Biochemist: The target is a YtoQ family protein from Alphaproteobacteria.

Target sequence: MVTNNNINIFLSGEIHTEWRIDIIKESKNHDLPINFFSPETNHSNSDDCGVSILGPEENKFWHDYKGASINAIKNNIQIKKSDIIIIKFGDKYKQWNAAFDAGYAIGNNKIIITLHNKELDHALKEIDASAKAVCRSNHEVIKTLKYITTGKL

Starting binder: LFDFLNSLSPSEQRYFMYLALRRLRRRGAATGSRAAQAVYIAFKALLAYYDDDDDDDDDDDDDDDDDDFDFDDDDVDAFVRMFLARLQ

Folding the sequences together gives this model.
């Protein structure tokens, strides 16, 4: 019998850098037993999925609402089956979806790890108080995941 | 995803979220939901950080009838309802 002992990790937050790709690549390079999940990052698919599936909307708010509702089904399923939620908060833009996912994860008693620069410490202090780790870089995330999954530093 | 919100100018985002958070605070307190409270705190933190130069800010007053940004109340209500529904 073959069993999958991988842990499930949801990568939420900042969408302006390739931080998820870098984390997944480094996890693979270390052969870590992790399955990664994330929100839809294709901009066109994310923006238009609601109207493409359920029909057009007359204004931009309801267009976004319809798509957000469908994306939420996907995200909620993935967050609920994940063991750890990693949320990156970027420096240049407010990440409203990152804050939502952090609160959702906290409210569902999920383990969260935050990833952000020290400049955000004050603003994010309540979120970080619910986090098991506050990472400052992808490198620190990978070291944390390596220790969690292999026991090696 | 919050594509509508992110498409607004910075000032528009601030005012829209100010209106939404007021509604969320009132309705979230009534639900007692842990997730609603956590999301409210996170959004309030982002709103404050977004205004990061407001160090002489008496802008917590309830004077929000400045109509430079005329958002439809139905849109703000729908945002808050979507929000609360997704947290259930």
């Amino acid at each position: 019998m073959v069993t999958n002992n991988n842990i499930n990790i949801f990568l939420s937050g900042e969408i302006h850098t390739e931080w998820r790709i870098d984390i997944i690549k480094e996890s693979k390079n270390h052969d870590l037993p992790i399955n990664f999940f994330s929100p839809e990052t294709n901009h066109s698919n994310s923006d238009d999925c609601g109207v493409s599936i359920l029909g057009p909307e007359e204004n931009k708010f309801w267009h976004d609402y319809k798509g957000a509702s469908i994306n939420a089904i996907k995200n909620n399923i993935q967050i609920k089956k994940s063991d750890i939620i990693i949320i990156k908060f970027g420096d240049k833009y407010k990440q409203w979806n990152a804050a939502f996912d952090a609160g959702y994860a906290i409210g569902n008693n999920k383990i969260i790890i935050t990833l952000h620069n020290k400049e955000l410490d004050h603003a994010l202090k309540e979120i970080d108080a619910s986090a098991k780790a506050v990472c400052r870089s992808n490198h620190e995330v990978i070291k944390t995941l390596k220790y969690i999954t292999t026991g090696k530093l | 995803l919050f594509d509508f919100l992110n498409s607004l100018s910075p000032s528009e985002q601030r005012y829209f979220m100010y209106l939404a958070l007021r509604r969320l605070r009132r309705r979230g307190a009534a639900t007692g939901s842990r997730a609603a409270q956590a999301v409210y705190i996170a959004f309030k933190a982002l709103l404050a950080y977004y205004d990061d130069d407001d160090d002489d800010d008496d802008d917590d007053d309830d004077d929000d009838d400045d109509d430079d940004f005329d958002f439809d109340d139905d849109d703000v209500d729908a945002f808050v309802r979507m929000f609360l529904a997704r947290l259930q």

Structural biologist: Every structure and every effect on binding we discuss is predicted by computation, not measured.

Biochemist: With the starting binder as the template, what do Q13H and Y49R do together?

Structural biologist: Binder Gln13 hydrogen-bonds to target Trp96, and binder Tyr49 lies against target Leu120 and Ala123. The mutant comes out level in the prediction. His13 keeps the bond and adds target Lys94, while Arg49 trades Ala123 for a hydrogen bond to the backbone of target Asp91. Gains and losses may cancel, and the template stays.

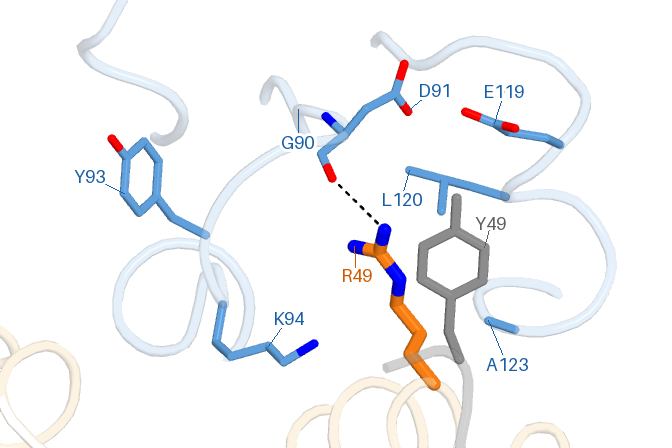
Y49R near target Asp91, Leu120 and Ala123, with the old side chain gray, the new one orange and target residues blue. In every panel, a dashed line is a polar contact in that particular model; only those that persist from model to model count as bonds in the text.

Biochemist: What about L5Q with V39F?

Structural biologist: Leu5, in binder helix 1, touches target Trp96, and Val39, in helix 3, meets target Phe100 and Gly103. This pair comes out far behind, and the binder cannot be placed reliably. Glutamine may weaken a nonpolar contact, or phenylalanine may be too large for a close approach to glycine, but the effects can't be separated.

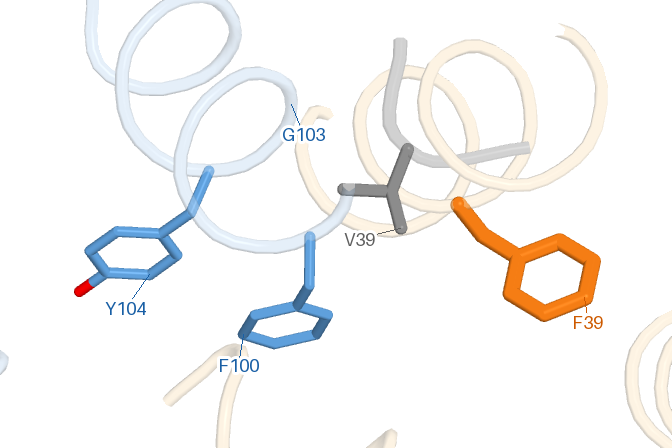
V39F beside target Phe100, Gly103 and Tyr104.

Biochemist: How does F16Y fare?

Structural biologist: Phe16, in binder helix 2, only grazes target Phe61. The prediction is essentially unchanged. Tyrosine stays just as peripheral, so its hydroxyl probably has little to act on.

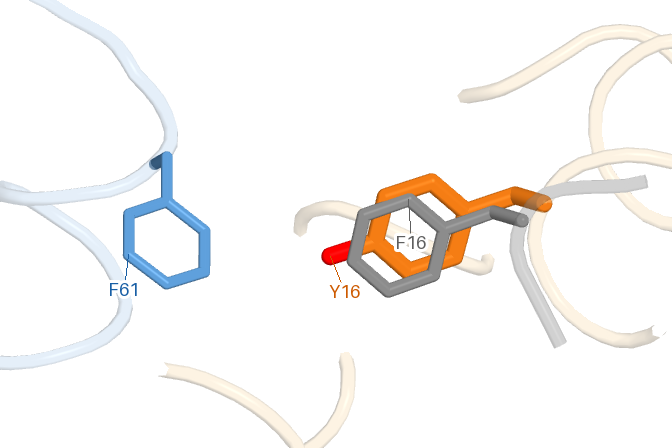
F16Y with target Phe61.

Biochemist: And A78R, in helix 5?

Structural biologist: Binder Ala78 rests against target Phe61 and Trp62. The mutant ends up even with the template. Arginine retains only Phe61, and its long, charged side chain seems to be accommodated without finding a charged partner.

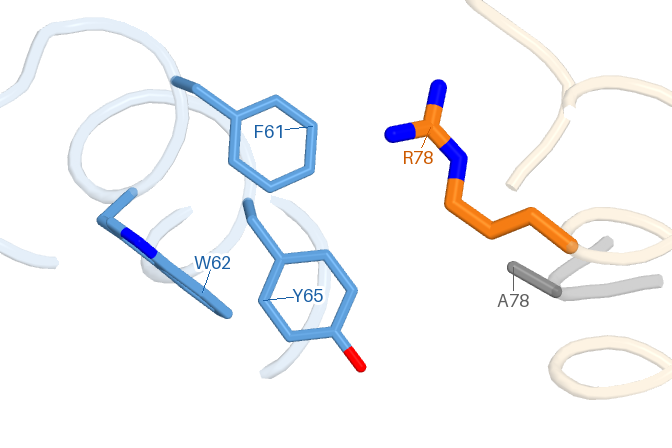
A78R alongside target Phe61, Trp62 and Tyr65.

Biochemist: What happens with F43V?

Structural biologist: Phe43, in binder helix 3, covers target Trp96, Ala99 and Phe100. Valine comes out neither ahead nor behind. It reaches only Trp96, while binder Leu1 picks up Phe100. A smaller hydrophobic residue apparently suffices here, though the template keeps phenylalanine.

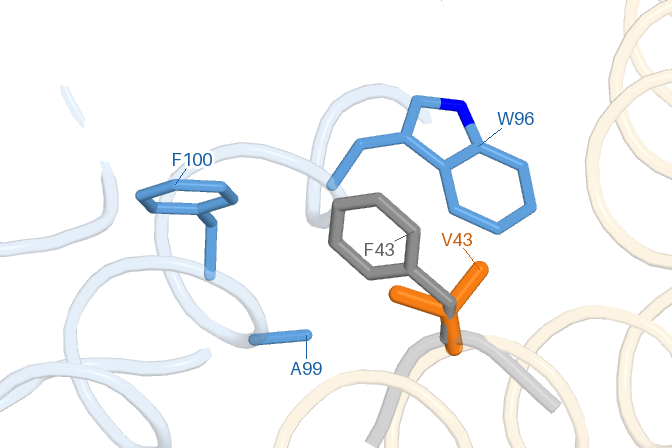
F43V facing target Trp96, Ala99 and Phe100.

Biochemist: Suppose D3Y is combined with L46F.

Structural biologist: Binder Asp3 sits near the like charges of target Asp47 and Asp64, with a backbone hydrogen bond to the latter. Binder Leu46, in helix 3, touches target Gln95, Trp96 and Ala99. The prediction is about a tie. Tyr3 leans on Asp64, and Phe46 exchanges Ala99 for target Ala123 and Leu124. Position 46 seems to accept a larger hydrophobic group, and removing the charge repulsion brings no evident benefit in this pairing.

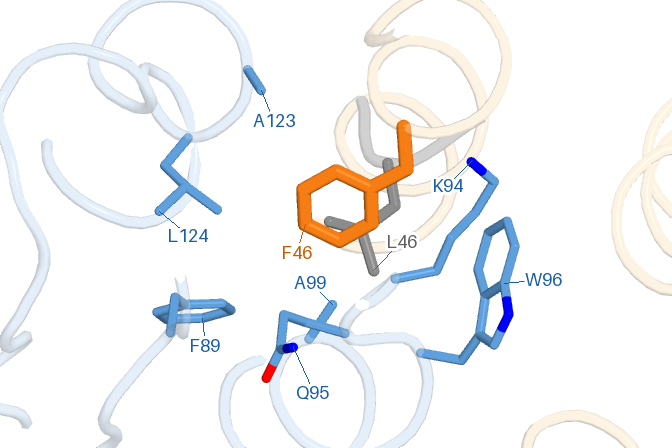
L46F among target Gln95, Trp96, Ala99, Ala123 and Leu124.

Biochemist: What does A78N do?

Structural biologist: It replaces the same binder alanine next to target Phe61 and Trp62, and it too comes out level. Asparagine holds on to Phe61 alone, as arginine does, which suggests that this position is not very selective.

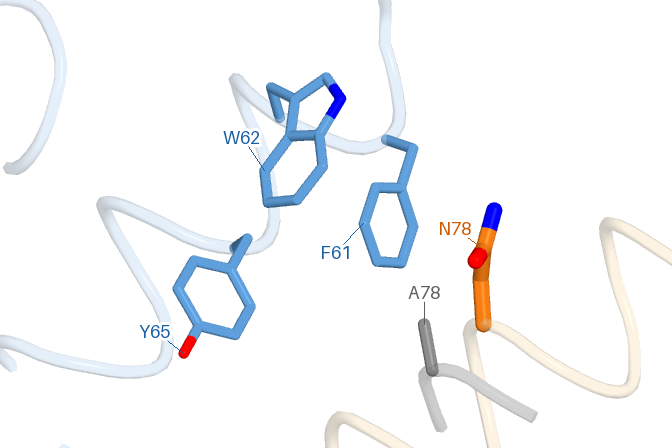
A78N near target Phe61, Trp62 and Tyr65.

Biochemist: And F2H, in helix 1?

Structural biologist: Binder Phe2 nestles against target Trp96, Asn97 and Phe100. Histidine comes out behind in the prediction, with no dependable arrangement of the complex from which to read contacts. My inference is that a smaller, more polar ring is a poorer partner for those target aromatics.

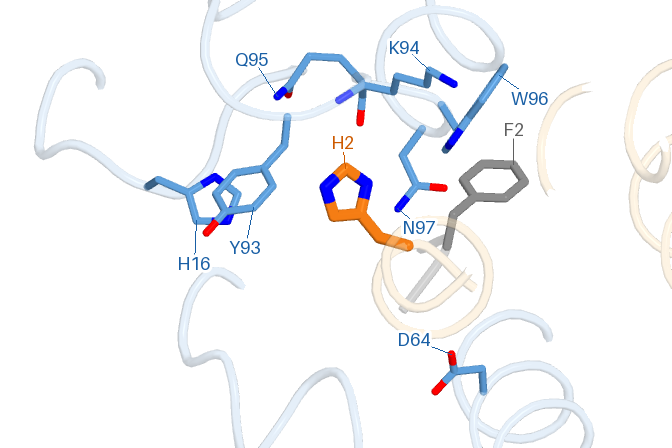
F2H with target Tyr93, Trp96 and Asn97.

Biochemist: How about R86A with L87V?

Structural biologist: At the end of binder helix 5, Arg86 touches target Ala72 and Phe100, and Leu87 touches target Phe100 and Tyr104. The mutant roughly matches the template, which is still the starting binder. Both shorter residues stay on Phe100, and Ala86 makes a backbone hydrogen bond with target Asn76. Keeping Phe100 covered may be enough.

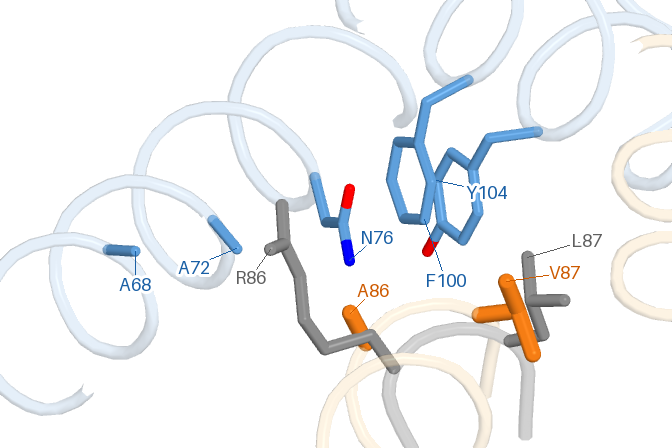
R86A and L87V near target Ala72, Asn76, Phe100 and Tyr104.

Biochemist: What if L87V is paired with A35T?

Structural biologist: Ala35, in binder helix 3, sits against target Gly107, and binder Leu87 again starts on target Phe100 and Tyr104. This mutant comes out ahead and becomes the template. Val87 keeps Phe100, while Thr35 and binder Val39 now meet Tyr104. Threonine's branched side chain may help helix 3 settle against that ring. The previous tie points toward Thr35, but neither change appears alone, so the credit stays with the pair.

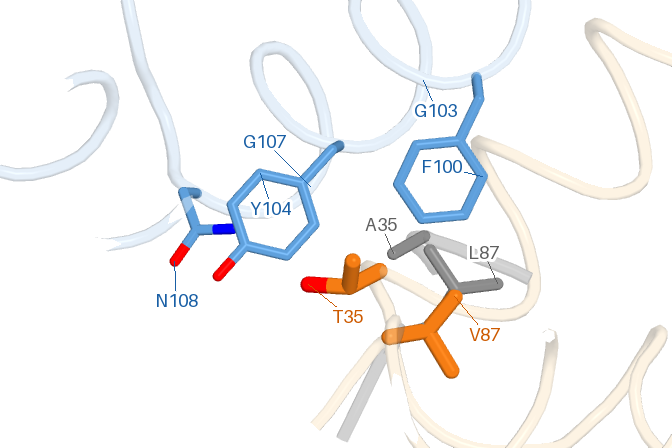
A35T and L87V around target Phe100, Tyr104 and Gly107.

Biochemist: What comes of L1M?

Structural biologist: Leu1, at the binder's amino terminus, merely brushes target Tyr65 and Ala68. The prediction puts methionine ahead, so it joins the template. Met1 lies against target Phe100, probably because its flexible, unbranched chain can reach the ring more readily.

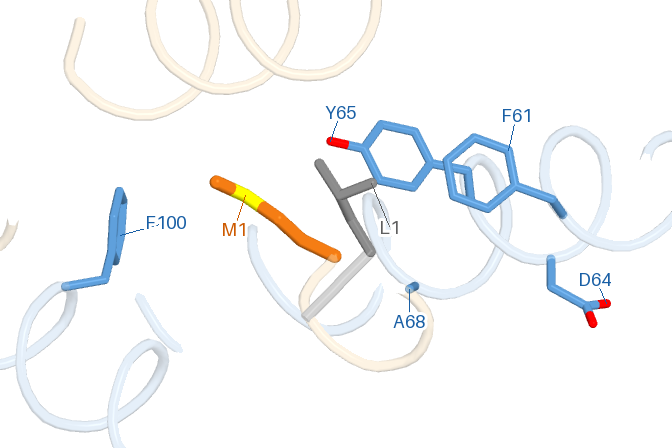
L1M with target Tyr65, Ala68 and Phe100.

Biochemist: And A42M together with M82Q?

Structural biologist: Binder Ala42, in helix 3, faces target Ala99 and Ile127, and binder Met82, in helix 5, touches target Tyr65. The pair comes out ahead, and both changes are carried forward. Met42 keeps alanine's partners and extends to target Ala102 and Ile106, while Gln82 stays on Tyr65. Better filling of a hydrophobic hollow is plausible, though this mutant alone can't assign the gain.

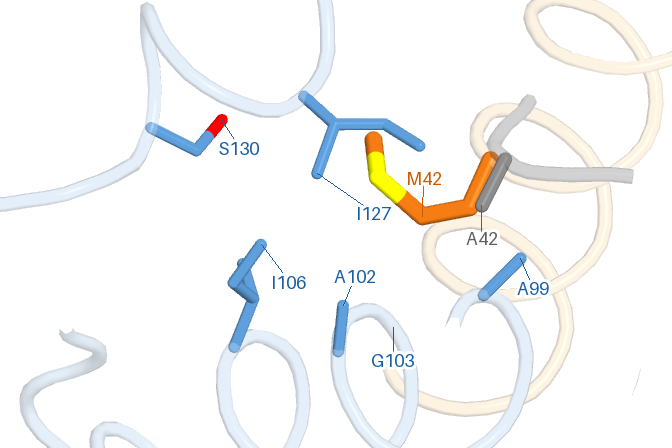
A42M among target Ala99, Ala102, Ile106 and Ile127.

Biochemist: How does Y49H compare?

Structural biologist: In this template, Tyr49 at the end of binder helix 3 touches target Ala123. Histidine comes out ahead in the prediction and enters the template. It keeps Ala123, adds target His122 and hydrogen-bonds to target Glu126. The compact ring seems to put a donor where the carboxylate can use it, a bond that neither tyrosine nor the earlier arginine shows.

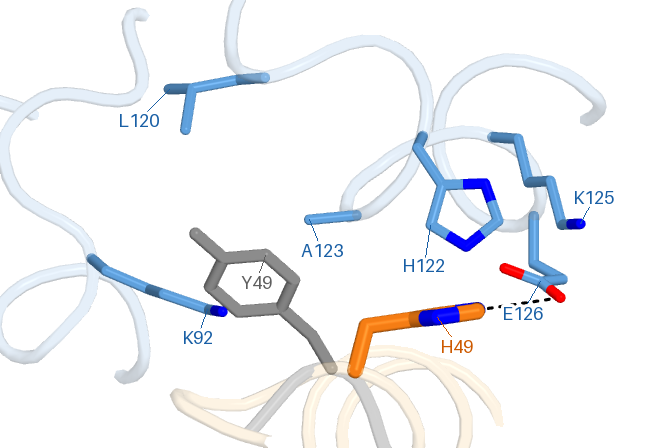
Y49H beside target His122, Ala123 and Glu126.

Biochemist: What about P10D with L46A?

Structural biologist: Pro10, in binder helix 2, rests on target Tyr93, and binder Leu46 on target Gln95 and Trp96. The mutant falls far behind. Asp10 finds no lasting partner, Ala46 retains only Trp96, and binder His49 loses its bond to target Glu126. Lost nonpolar contact at either changed position could be responsible.

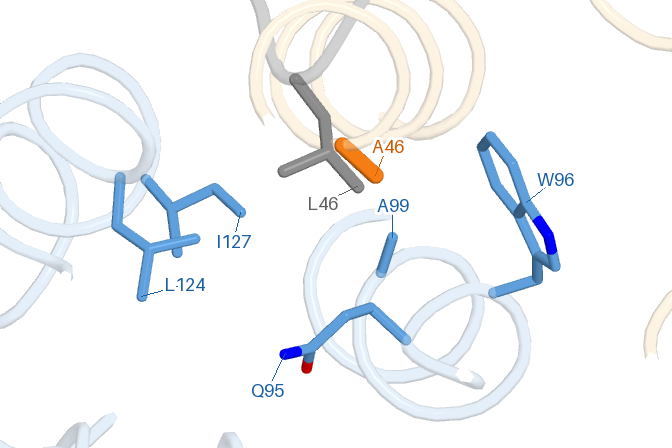
L46A near target Gln95, Trp96 and Leu124.

Biochemist: What does F43S do?

Structural biologist: Binder Phe43 still spans target Trp96, Ala99 and Phe100. Serine comes out far behind in the prediction. It hardly reaches Trp96 or Ala99, and the bond from binder His49 to target Glu126 disappears. Since valine is tolerated, albeit in an earlier template, the need is probably for some hydrophobic bulk more than for a ring.

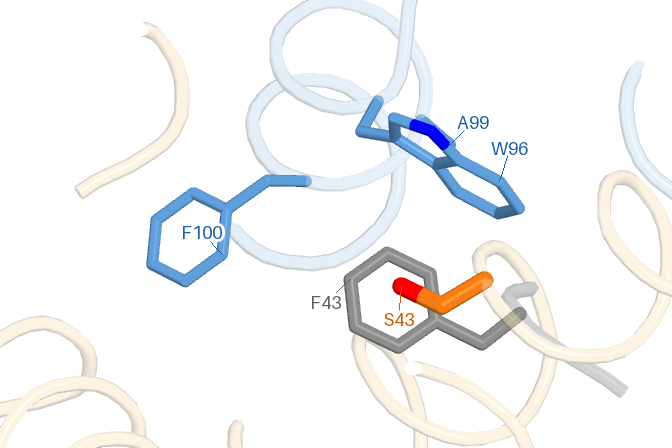
F43S opposite target Trp96, Ala99 and Phe100.

Biochemist: And M42A, which restores the original residue?

Structural biologist: Binder Met42 now contacts target Ala99, Ala102 and Ile127. Going back to alanine puts the mutant behind. The Ala102 contact goes, as does binder His49's bond to target Glu126. Because binder Gln82 remains, this isolates a contribution from methionine and supports the idea that it fills space alanine leaves empty.

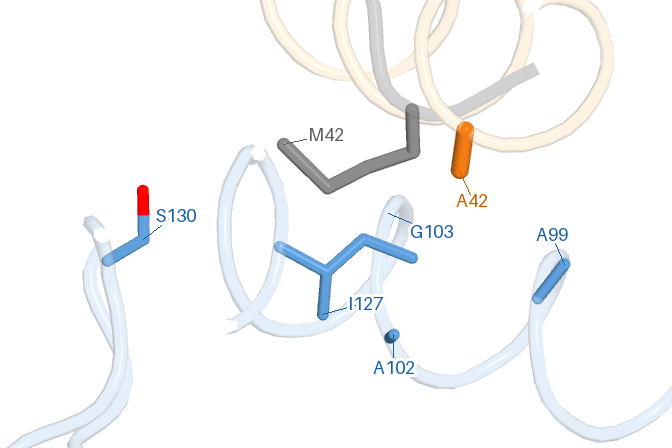
M42A with target Ala99, Ala102 and Ile127.

Biochemist: How does L46A fare with R86Q?

Structural biologist: Binder Leu46 lies against target Gln95 and Trp96, and binder Arg86 against target Ala72 and Phe100. The prediction leaves this pair far behind. Gln86 preserves arginine's contacts and adds a backbone hydrogen bond with target Asn76, whereas Ala46 loses Gln95, and binder His49 again loses its bond to target Glu126. L46A is the likelier cause, as both mutants containing it drop sharply and position 86 tolerates alanine earlier, but it never appears by itself.

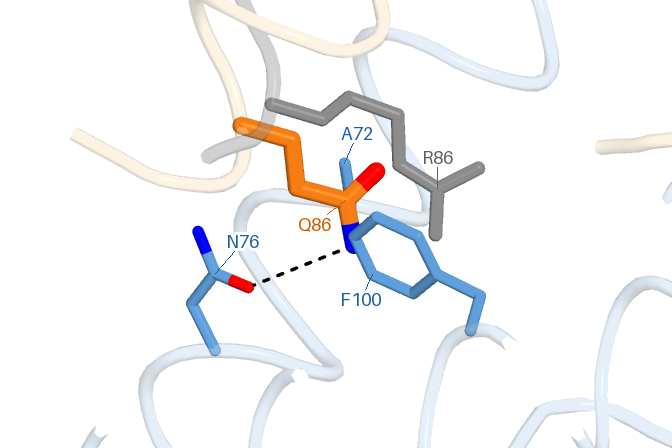
R86Q near target Ala72, Asn76 and Phe100.

Biochemist: Which design is best overall?

Structural biologist: The template carrying L1M, A35T, A42M, Y49H, M82Q and L87V. It comes out far ahead of the starting binder in the prediction, and its interface is modelled with confidence.

Final binder: MFDFLNSLSPSEQRYFMYLALRRLRRRGAATGSRTAQAVYIMFKALLAHYDDDDDDDDDDDDDDDDDDFDFDDDDVDAFVRQFLARVQ

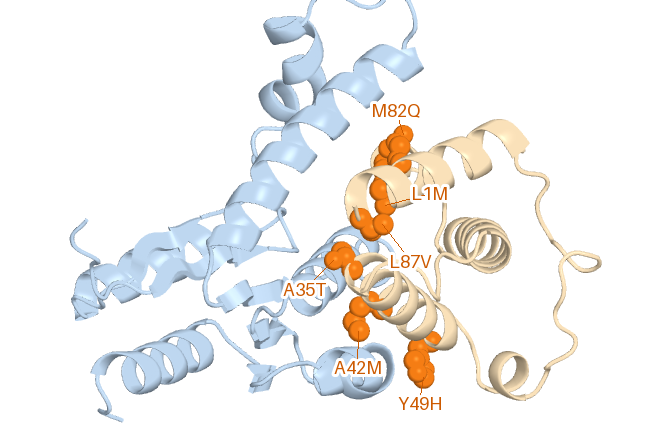
The whole final complex, with the target pale blue, the binder pale orange and side chains that differ from the start as orange spheres.

Biochemist: So what does this target want from a binder?

Structural biologist: The predictions favor hydrophobic cover for target Trp96 and Phe100. Binder Phe2 and Phe43 touch both rings, with binder Leu5, Met17, Leu46 and Leu47 around the tryptophan and Met1, Val39, Arg86 and Val87 around the phenylalanine. They favor phenylalanine over histidine at binder position 2, flexible methionine at 1, a nonpolar side chain at 43, where valine may do, and probably a large hydrophobic one at 46.

Along binder helix 3, they also favor methionine at 42, reaching target Ala99, Ala102 and Ile127, and histidine at 49, bonded to target Glu126. Threonine at 35, against target Tyr104, is favored together with valine at 87. Binder positions 16 and 78 seem indifferent to the changes tried.

The main thing to avoid is making the central contacts small or polar, as with histidine at 2, alanine at 42, serine at 43 and probably alanine at 46. L5Q with V39F is also strongly disfavored, and P10D remains suspect, though the individual effects of those changes on predicted binding are unresolved.